# Nanobody design review: ribonuclease H from an Armatimonadota bacterium

The target, ribonuclease H: MRVELWVDGASSGNHKRGRERRAGAGIVARSGRFQKEYSIPLGDATNQQAELIAVREGLLRIKNRAEADVVVYSDSAYAIGSLTADWKPKANVELIQETRALIAECRSFRMVKVAGHAGDPGNERANDLAVAATRRDAPHP

The starting nanobody, numbered sequentially rather than by an antibody scheme: QLQLVESGGGLVQAGGSMRLSCAASRNVRSFAMGWHRQAPGKQRELVAKIVGDVIFEADSVKGRFTISRDNTKNTVYLQMNSLKVEDTAVYYCAAQDLTEEPAYWGQGTQVTVSS

The two are predicted to dock like this:
């Protein structure tokens, strides 16, 4: 089963006077002719965290990852580098390790860097979903 | 190019153990490394994979098979314990840079578990 995921994270990085950032994850999942979209409020998270969480949440929504051939499209050099390179992370360690575990579960996996806002409809839609999610309250734990 | 050579297969009694090795022609620390198997009349299936320092083991082998790597030898291992007749298959090593499309595959090694 081939699954394509376009992912993007967004964060309103306003920390003044103790206000939390409002982050969101946007995901467009496609398999054959079927497509599903997710817009996930993340609460107080950095842009880098939102980019990683978008990948994790996309992978979590794949029912049978061990039979899935997955391609993730992301405009985040940080997410691609931290998830595909063999180095020990110094930040976001648990999130990176959790996401790598989901990657390892996939029958095959690849990340593709796309240019942000360069006319890739999937990436632009994922961005819209991420931005929309920044306007909503995160669900409680 | 990357070349992968599996070894360590053969005949083993049910309940026994066996260790497969996959020697790589160059450093593979930055690659996702995996073991797949193909039983007669079945499709190839993922058995275990290692990504960075994170390990996945398929449900059918969880607790019995362990993937590991030795970076000083450019070698990946599959330790197989408590072997069952249904584990009989050709086992393939695979390596992939997760930003590139083509994965590299070994030629496979036969594992046969006798009852």
């Amino acid at each position: 089963m081939r699954v394509e995921l376009w992912v993007d994270g967004a964060s309103s990085g306003n920390h003044k006077r103790g206000r939390e950032r409002r982050a969101g994850a946007g995901i467009v999942a496609r398999s054959g002719r079927f497509q599903k979209e997710y817009s996930i409020p993340l609460g107080d998270a950095t842009n880098q965290q939102a980019e990683l969480i978008a990948v994790r949440e996309g992978l979590l929504r794949i029912k049978n990852r061990a039979e899935a051939d997955v391609v993730v499209y992301s405009d985040s050099a940080y997410a691609i580098g931290s998830l595909t390179a063999d180095w020990k992370p110094k930040a976001n360690v648990e999130l990176i390790q959790e996401t790598r575990a989901l990657i390892a579960e996939c029958r095959s996996f690849r990340m593709v860097k796309v240019a942000g806002h360069a006319g890739d409809p999937g990436n632009e839609r994922a961005n819209d979903l991420a931005v929309a999610a920044t306007r909503r309250d995160a669900p409680h734990p | 190019q990357l070349q992968l050579v599996e070894s360590g297969g053969g005949l083993v009694q049910a309940g026994g153990s066996m260790r497969l090795s996959c020697a790589a022609s160059r450093n593979v620390r930055s690659f996702a490394m995996g073991w797949h198997r193909q039983a007669p009349g079945k499709q190839r299936e993922l058995v275990a994979k290692i990504v960075g320092d994170v390990i996945f083991e398929a449900d059918s082998v969880k607790g019995r098979f362990t993937i590991s790597r030795d970076n000083t030898k450019n070698t990946v291992y599959l330790q197989m314990n408590s072997l069952k007749v249904e584990d009989t298959a050709v086992y393939y090593c695979a390596a992939q840079d997760l930003t590139e499309e083509p994965a590299y595959w070994g030629q496979g090694t036969q594992v046969t578990v006798s009852s």

All structures and effects on binding described here come from computation, not from measurement.

## Design 1: G52L/F56V

Both swaps are in the binder's CDR2, where Gly52 only grazes target Asp86 and Arg100, and Phe56 rests against target Ala104 and Glu105. Computed binding goes up sharply, making this the running best.

Leu52 lies against target Leu83, Thr84, Ala85 and Arg100, while Val56 keeps only Ala104. That target alanine also gains a contact with binder Val54 and a backbone hydrogen bond with binder Lys49. Leucine probably fills space that glycine leaves empty, though either swap could contribute.

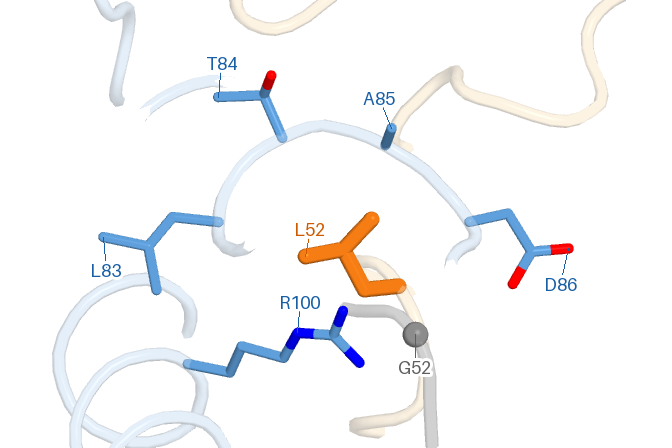
G52L beside target Leu83, Thr84, Ala85, Asp86 and Arg100, with the old residue gray, the new one orange and the target blue. Only one of the repeated predictions is pictured each time, with dashes for its possible hydrogen bonds; only those that persist from model to model count as bonds in the text.

## Design 2: S30P/L98N

Binder Ser30 in CDR1 brushes target Thr84 and Asp86. Binder Leu98 in CDR3 sits against target Thr84 and Phe109 and shares a backbone hydrogen bond with target Met111. The design ranks far lower than the running best and is dropped.

No reliable binding arrangement emerges. Asparagine may be too polar beside the target's phenylalanine, or proline may distort CDR1.

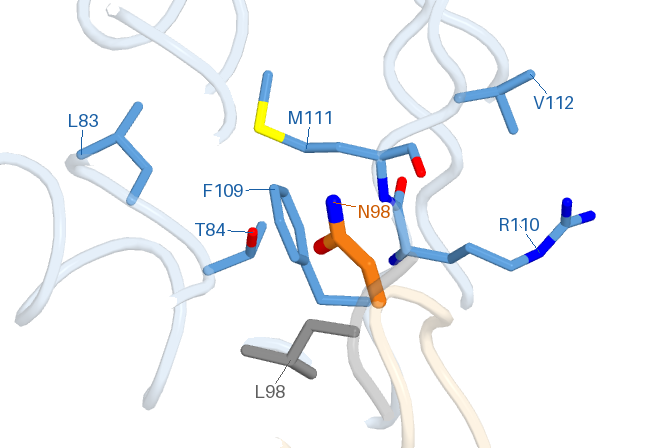
L98N overlaid on the earlier pose, near target Thr84, Phe109 and Met111.

## Design 3: R29I/T99I

Isoleucine replaces both CDR1 Arg29, which forms a salt bridge with target Asp86, and CDR3 Thr99, which touches target Thr84. Computed binding goes down steeply, so neither swap is kept.

The nanobody cannot be placed with confidence. Both swaps remove a polar group beside a polar target residue, and either loss could matter.

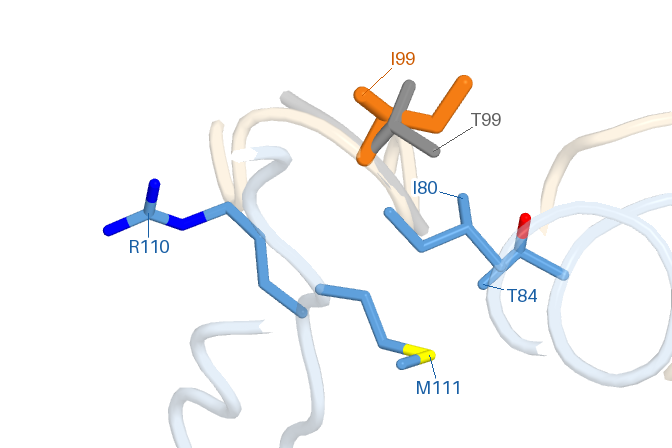
T99I overlaid on the earlier pose, near target Ile80, Thr84, Arg110 and Met111.

## Design 4: S30N/V56Q

Binder Ser30 has a faint contact with target Thr84 and Asp86, and binder Val56 covers target Ala104. With amides at both positions, the design ranks much lower, and the running best stands.

Its contacts are too uncertain to read. Glutamine plausibly suits the alanine's methyl group less well than valine does, but Asn30 may share the cost.

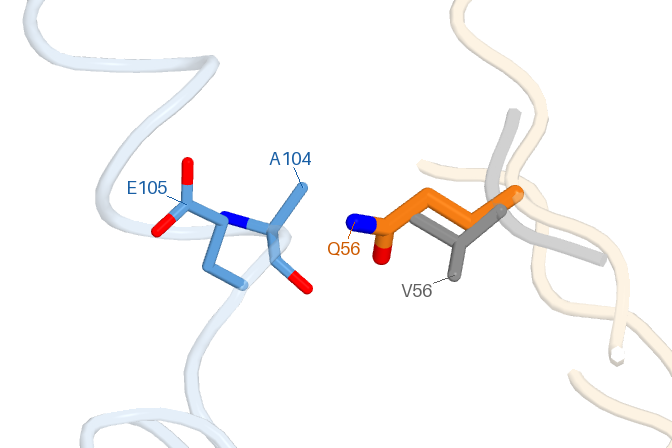
V56Q overlaid on the earlier pose, beside target Ala104 and Glu105.

## Design 5: D53G

This swap removes the side chain of CDR2 Asp53, which forms a salt bridge with target Arg100. Computed binding goes up, and Gly53 joins the running best.

The glycine merely skims target Asp86. Binder Leu52 now reaches target Ile103, while binder Val54 loses target Arg100 and binder Leu98 loses target Phe109. Glycine's flexibility may let the loop seat Leu52 more deeply, and an exposed salt bridge is often worth little because water competes for both charges.

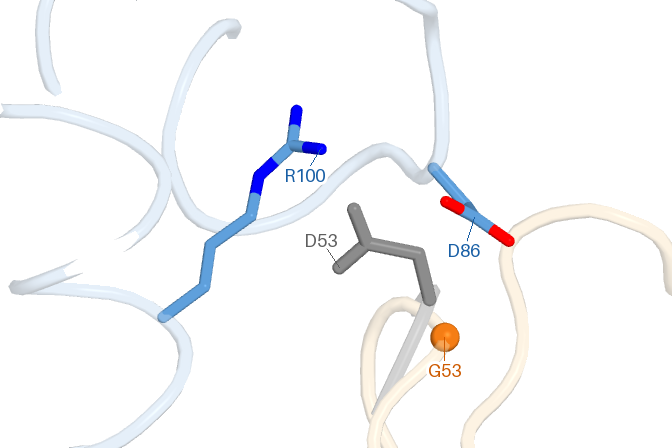
D53G with target Asp86 and Arg100.

## Design 6: T99I

Binder Thr99, resting on target Thr84, becomes isoleucine, this time on its own. The design ranks lower than the running best, so threonine stays.

Ile99 still touches target Thr84, but a salt bridge from binder Glu101 to target Arg110 disappears. The bulkier side chain may nudge the neighbouring part of CDR3 out of position.

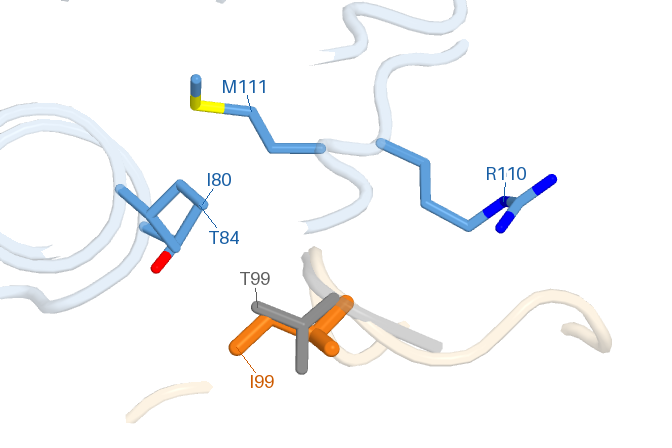
T99I among target Ile80, Thr84, Arg110 and Met111.

## Design 7: V56F/D97S

Binder Val56, on target Ala104, returns to phenylalanine, and CDR3 Asp97, which has no lasting target contact, becomes serine. Computed binding goes down, and the pair is set aside.

Phe56 covers target Ala104 and Glu105 again, and Ser97 grazes target Phe109 and Arg110. Binder Leu98 regains target Phe109, but binder Gln96 loses its hydrogen bond to that residue's backbone. The cost could come from the larger ring or from a shift in CDR3.

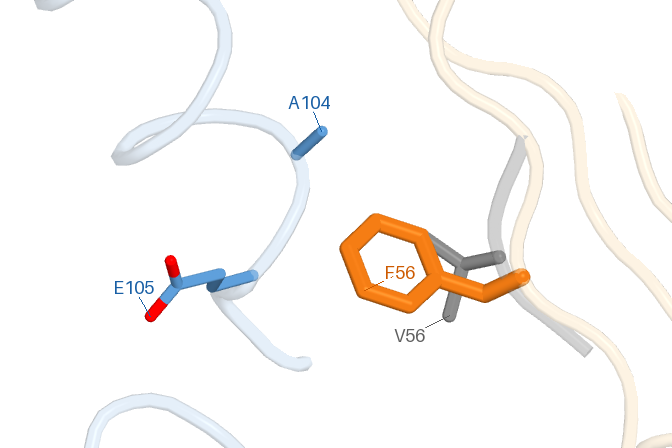
V56F beside target Ala104 and Glu105.

## Design 8: R29L/S30D

In the running best, both CDR1 residues touch the target only lightly: Arg29 at target Asp86, and Ser30 at target Thr84, Ala85 and Asp86. The swaps bring a large fall in computed binding and are discarded.

There is no dependable model of the complex. Removing a positive charge and adding a negative one beside target Asp86 could create repulsion.

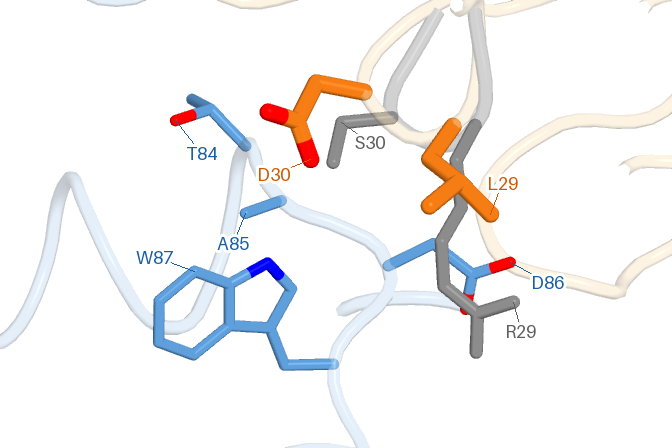
R29L/S30D overlaid on the earlier pose, near target Thr84, Ala85, Asp86 and Trp87.

## Design 9: S30I/V54D

Binder Ser30, at the edge of target Thr84 through Asp86, becomes isoleucine, while binder Val54, against target Ala104, becomes aspartate. This design ranks far lower, leaving the running best unchanged.

The prediction settles on no clear pose. Burying a charge against alanine would be costly, and isoleucine might crowd the target's loop.

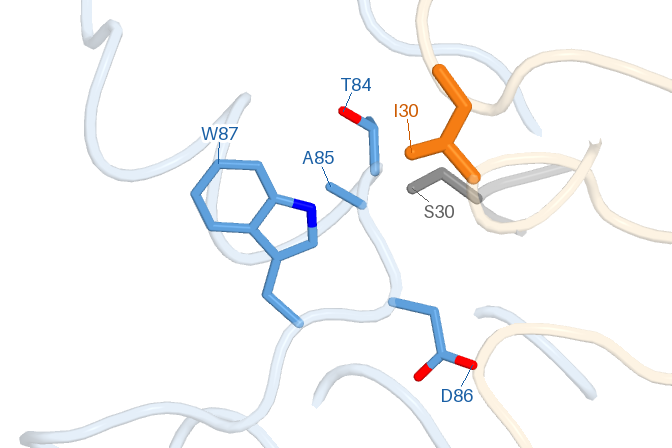
S30I overlaid on the earlier pose, near target Thr84, Ala85, Asp86 and Trp87.

## Design 10: S30T/E57Y

Binder Ser30, in light contact with target Thr84 through Asp86, gains a methyl group, and CDR2 Glu57, which has no regular target partner, becomes tyrosine. The design ranks higher and takes over as the running best.

Thr30 just brushes target Thr84 and Tyr57 makes no stable contact, so the contacts do not explain the gain or show which swap provides it.

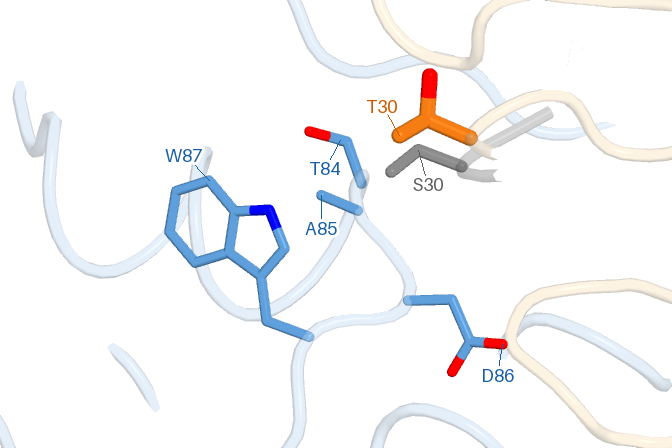
S30T near target Thr84, Ala85, Asp86 and Trp87.

## Design 11: R29G/D97S

Glycine replaces binder Arg29, which grazes target Asp86, and serine replaces binder Asp97, which has no persistent contact. Computed binding goes down, and neither swap carries forward.

Gly29 no longer engages the target, and Ser97 skims target Phe109. As in design 7, binder Leu98 gains contact with target Phe109 while binder Gln96 loses its hydrogen bond there. The repetition suggests that D97S drives this rearrangement, although losing the arginine may also hurt.

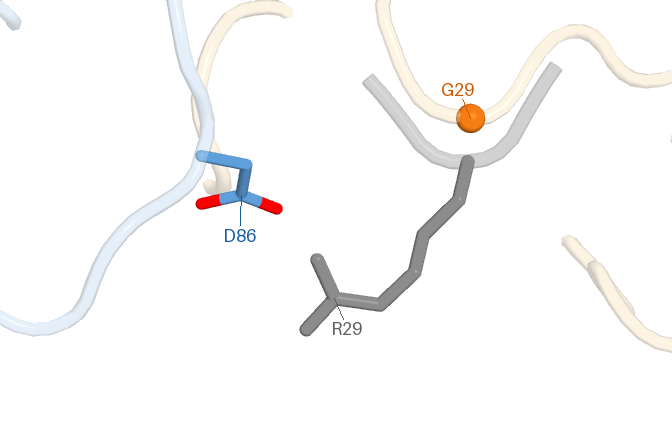
R29G beside target Asp86.

## Design 12: V28I/P102A

Neither Val28 in CDR1 nor Pro102 in CDR3 consistently touches the target. With both swapped, computed binding goes up, giving a new running best.

The new residues also stay off the target. However, binder Arg29 now hydrogen-bonds to the backbone of target Asp86, including through its own backbone, and leans on target Trp87. The swaps probably act through loop shape. Binder Gln96 loses its hydrogen bond to target Phe109 here too, so that bond appears dispensable.

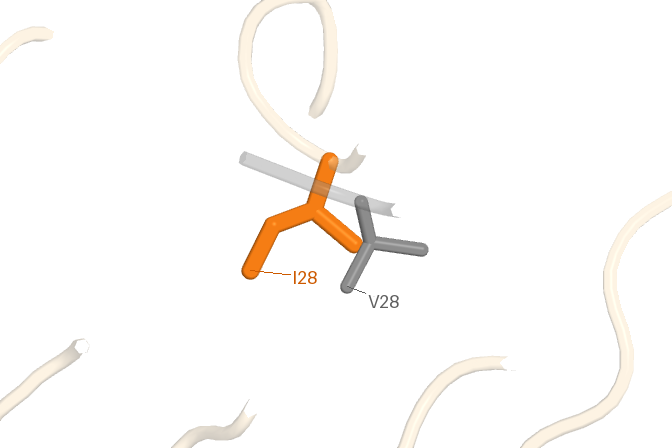
V28I, with no target residue near enough to draw.

## Design 13: T99E

Binder Thr99, still against target Thr84, becomes glutamate. This single swap ranks far lower than the running best and is rejected.

No trustworthy pose results, despite the positive charge of nearby target Arg110. Together with T99I, this suggests that the position suits a small, neutral side chain, tolerating extra bulk poorly and a long, charged one still less.

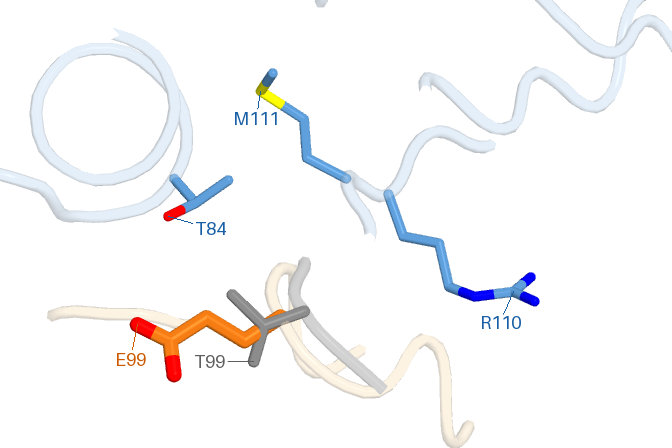
T99E overlaid on the earlier pose, near target Thr84, Arg110 and Met111.

## Design 14: T30S/L52I

Binder Thr30, now resting on target Ala85, reverts to serine. Binder Leu52, nestled among target Leu83, Thr84, Ala85, Arg100 and Ile103, becomes isoleucine. Computed binding goes down, so the running best holds.

Ser30 only grazes target Thr84. Ile52 keeps leucine's partners and adds a hydrogen bond from its backbone to target Arg100. The lost methyl contact at position 30 may be responsible, or isoleucine's branching may fit less snugly.

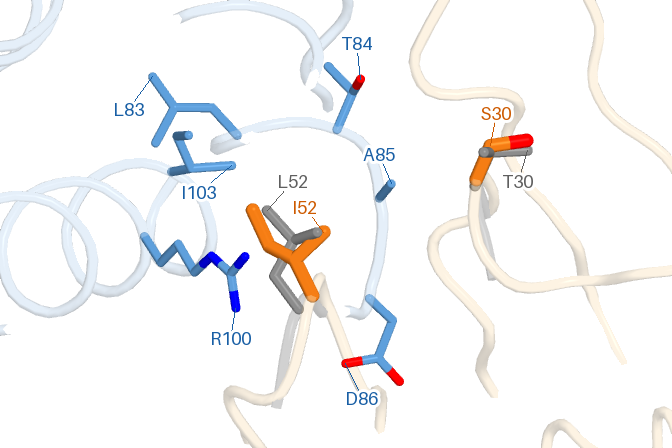
T30S/L52I with target Leu83, Thr84, Ala85, Asp86, Arg100 and Ile103.

## Design 15: V56W/L98A

Binder Val56, on target Ala104, grows to tryptophan. Binder Leu98, lying on target Thr84 and Phe109 with its backbone bonded to target Met111, shrinks to alanine. The result ranks much lower and is not kept.

The binder's placement is uncertain. Alanine can still form backbone hydrogen bonds, so the likelier causes are the loss of leucine's nonpolar surface, crowding by tryptophan, or both.

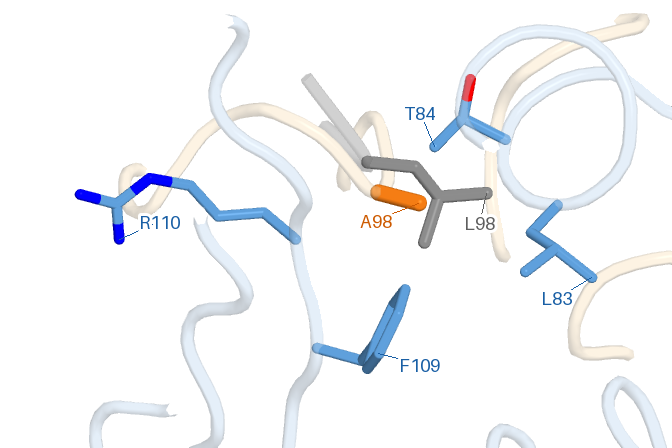
L98A overlaid on the earlier pose, near target Leu83, Thr84, Phe109 and Arg110.

## Design 16: V54W/E101Q

CDR2 Val54 now touches target Arg100, Ala101 and Ala104, and CDR3 Glu101 forms a salt bridge with target Arg110. Computed binding is essentially unchanged by the swaps, and the running best is retained.

Trp54 lies along target Gln97, Arg100 and Ala101 and hydrogen-bonds to the Gln97 backbone. Binder Gln101 still touches target Arg110, without the salt bridge. A gain may offset a loss, or both swaps may be neutral.

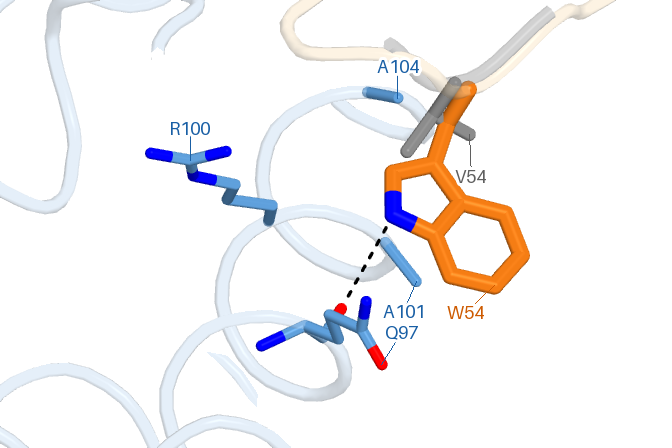
V54W beside target Gln97, Arg100, Ala101 and Ala104.

## The combined swaps: V28I/S30T/G52L/D53G/F56V/E57Y/P102A

Design 12 is the best overall, ranking far higher than the start, with a confidently predicted interface.

Its sequence: QLQLVESGGGLVQAGGSMRLSCAASRNIRTFAMGWHRQAPGKQRELVAKIVLGVIVYADSVKGRFTISRDNTKNTVYLQMNSLKVEDTAVYYCAAQDLTEEAAYWGQGTQVTVSS

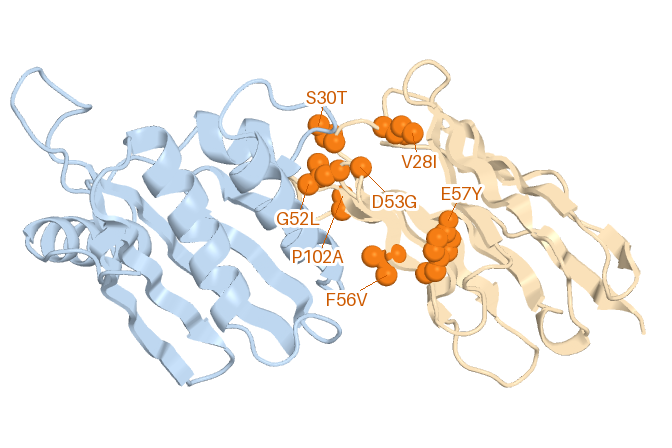
The whole final complex, with the target pale blue, the binder pale orange and side chains that differ from the start as orange spheres.

## What this target wants from a binder

The predictions favor aliphatic CDR2 side chains against the target's helices. Binder Leu52 spans target Leu83 through Ala85, Arg100 and Ile103, with glycine preferred over aspartate at binder position 53. Binder Val51, Val54 and Val56 surround target Ala104, and binder Lys49 hydrogen-bonds to the backbone of target Ala104 and Cys106.

In CDR3, they favor nonpolar Leu98 against target Thr84 and Phe109, its backbone paired with target Met111, and small, neutral Thr99 beside it. Binder Glu101 pairs with target Arg110, though glutamine is tolerated alongside V54W.

Around target Ala85, Asp86 and Trp87, the favored binder residues are polar or positive: Arg29 and Thr30 in CDR1, with framework Arg69 forming a salt bridge and Asn71 a hydrogen bond to the aspartate. Loop positions off the interface also matter, as V28I/P102A shows.

The clearest swaps to avoid are T99E and T99I, each of which lowers computed binding alone. Other warnings come only from paired swaps: replacing binder Arg29, Asp97 or Leu98, enlarging Val56, putting aspartate at position 54 or isoleucine at 52, and using proline, asparagine, aspartate or isoleucine at 30.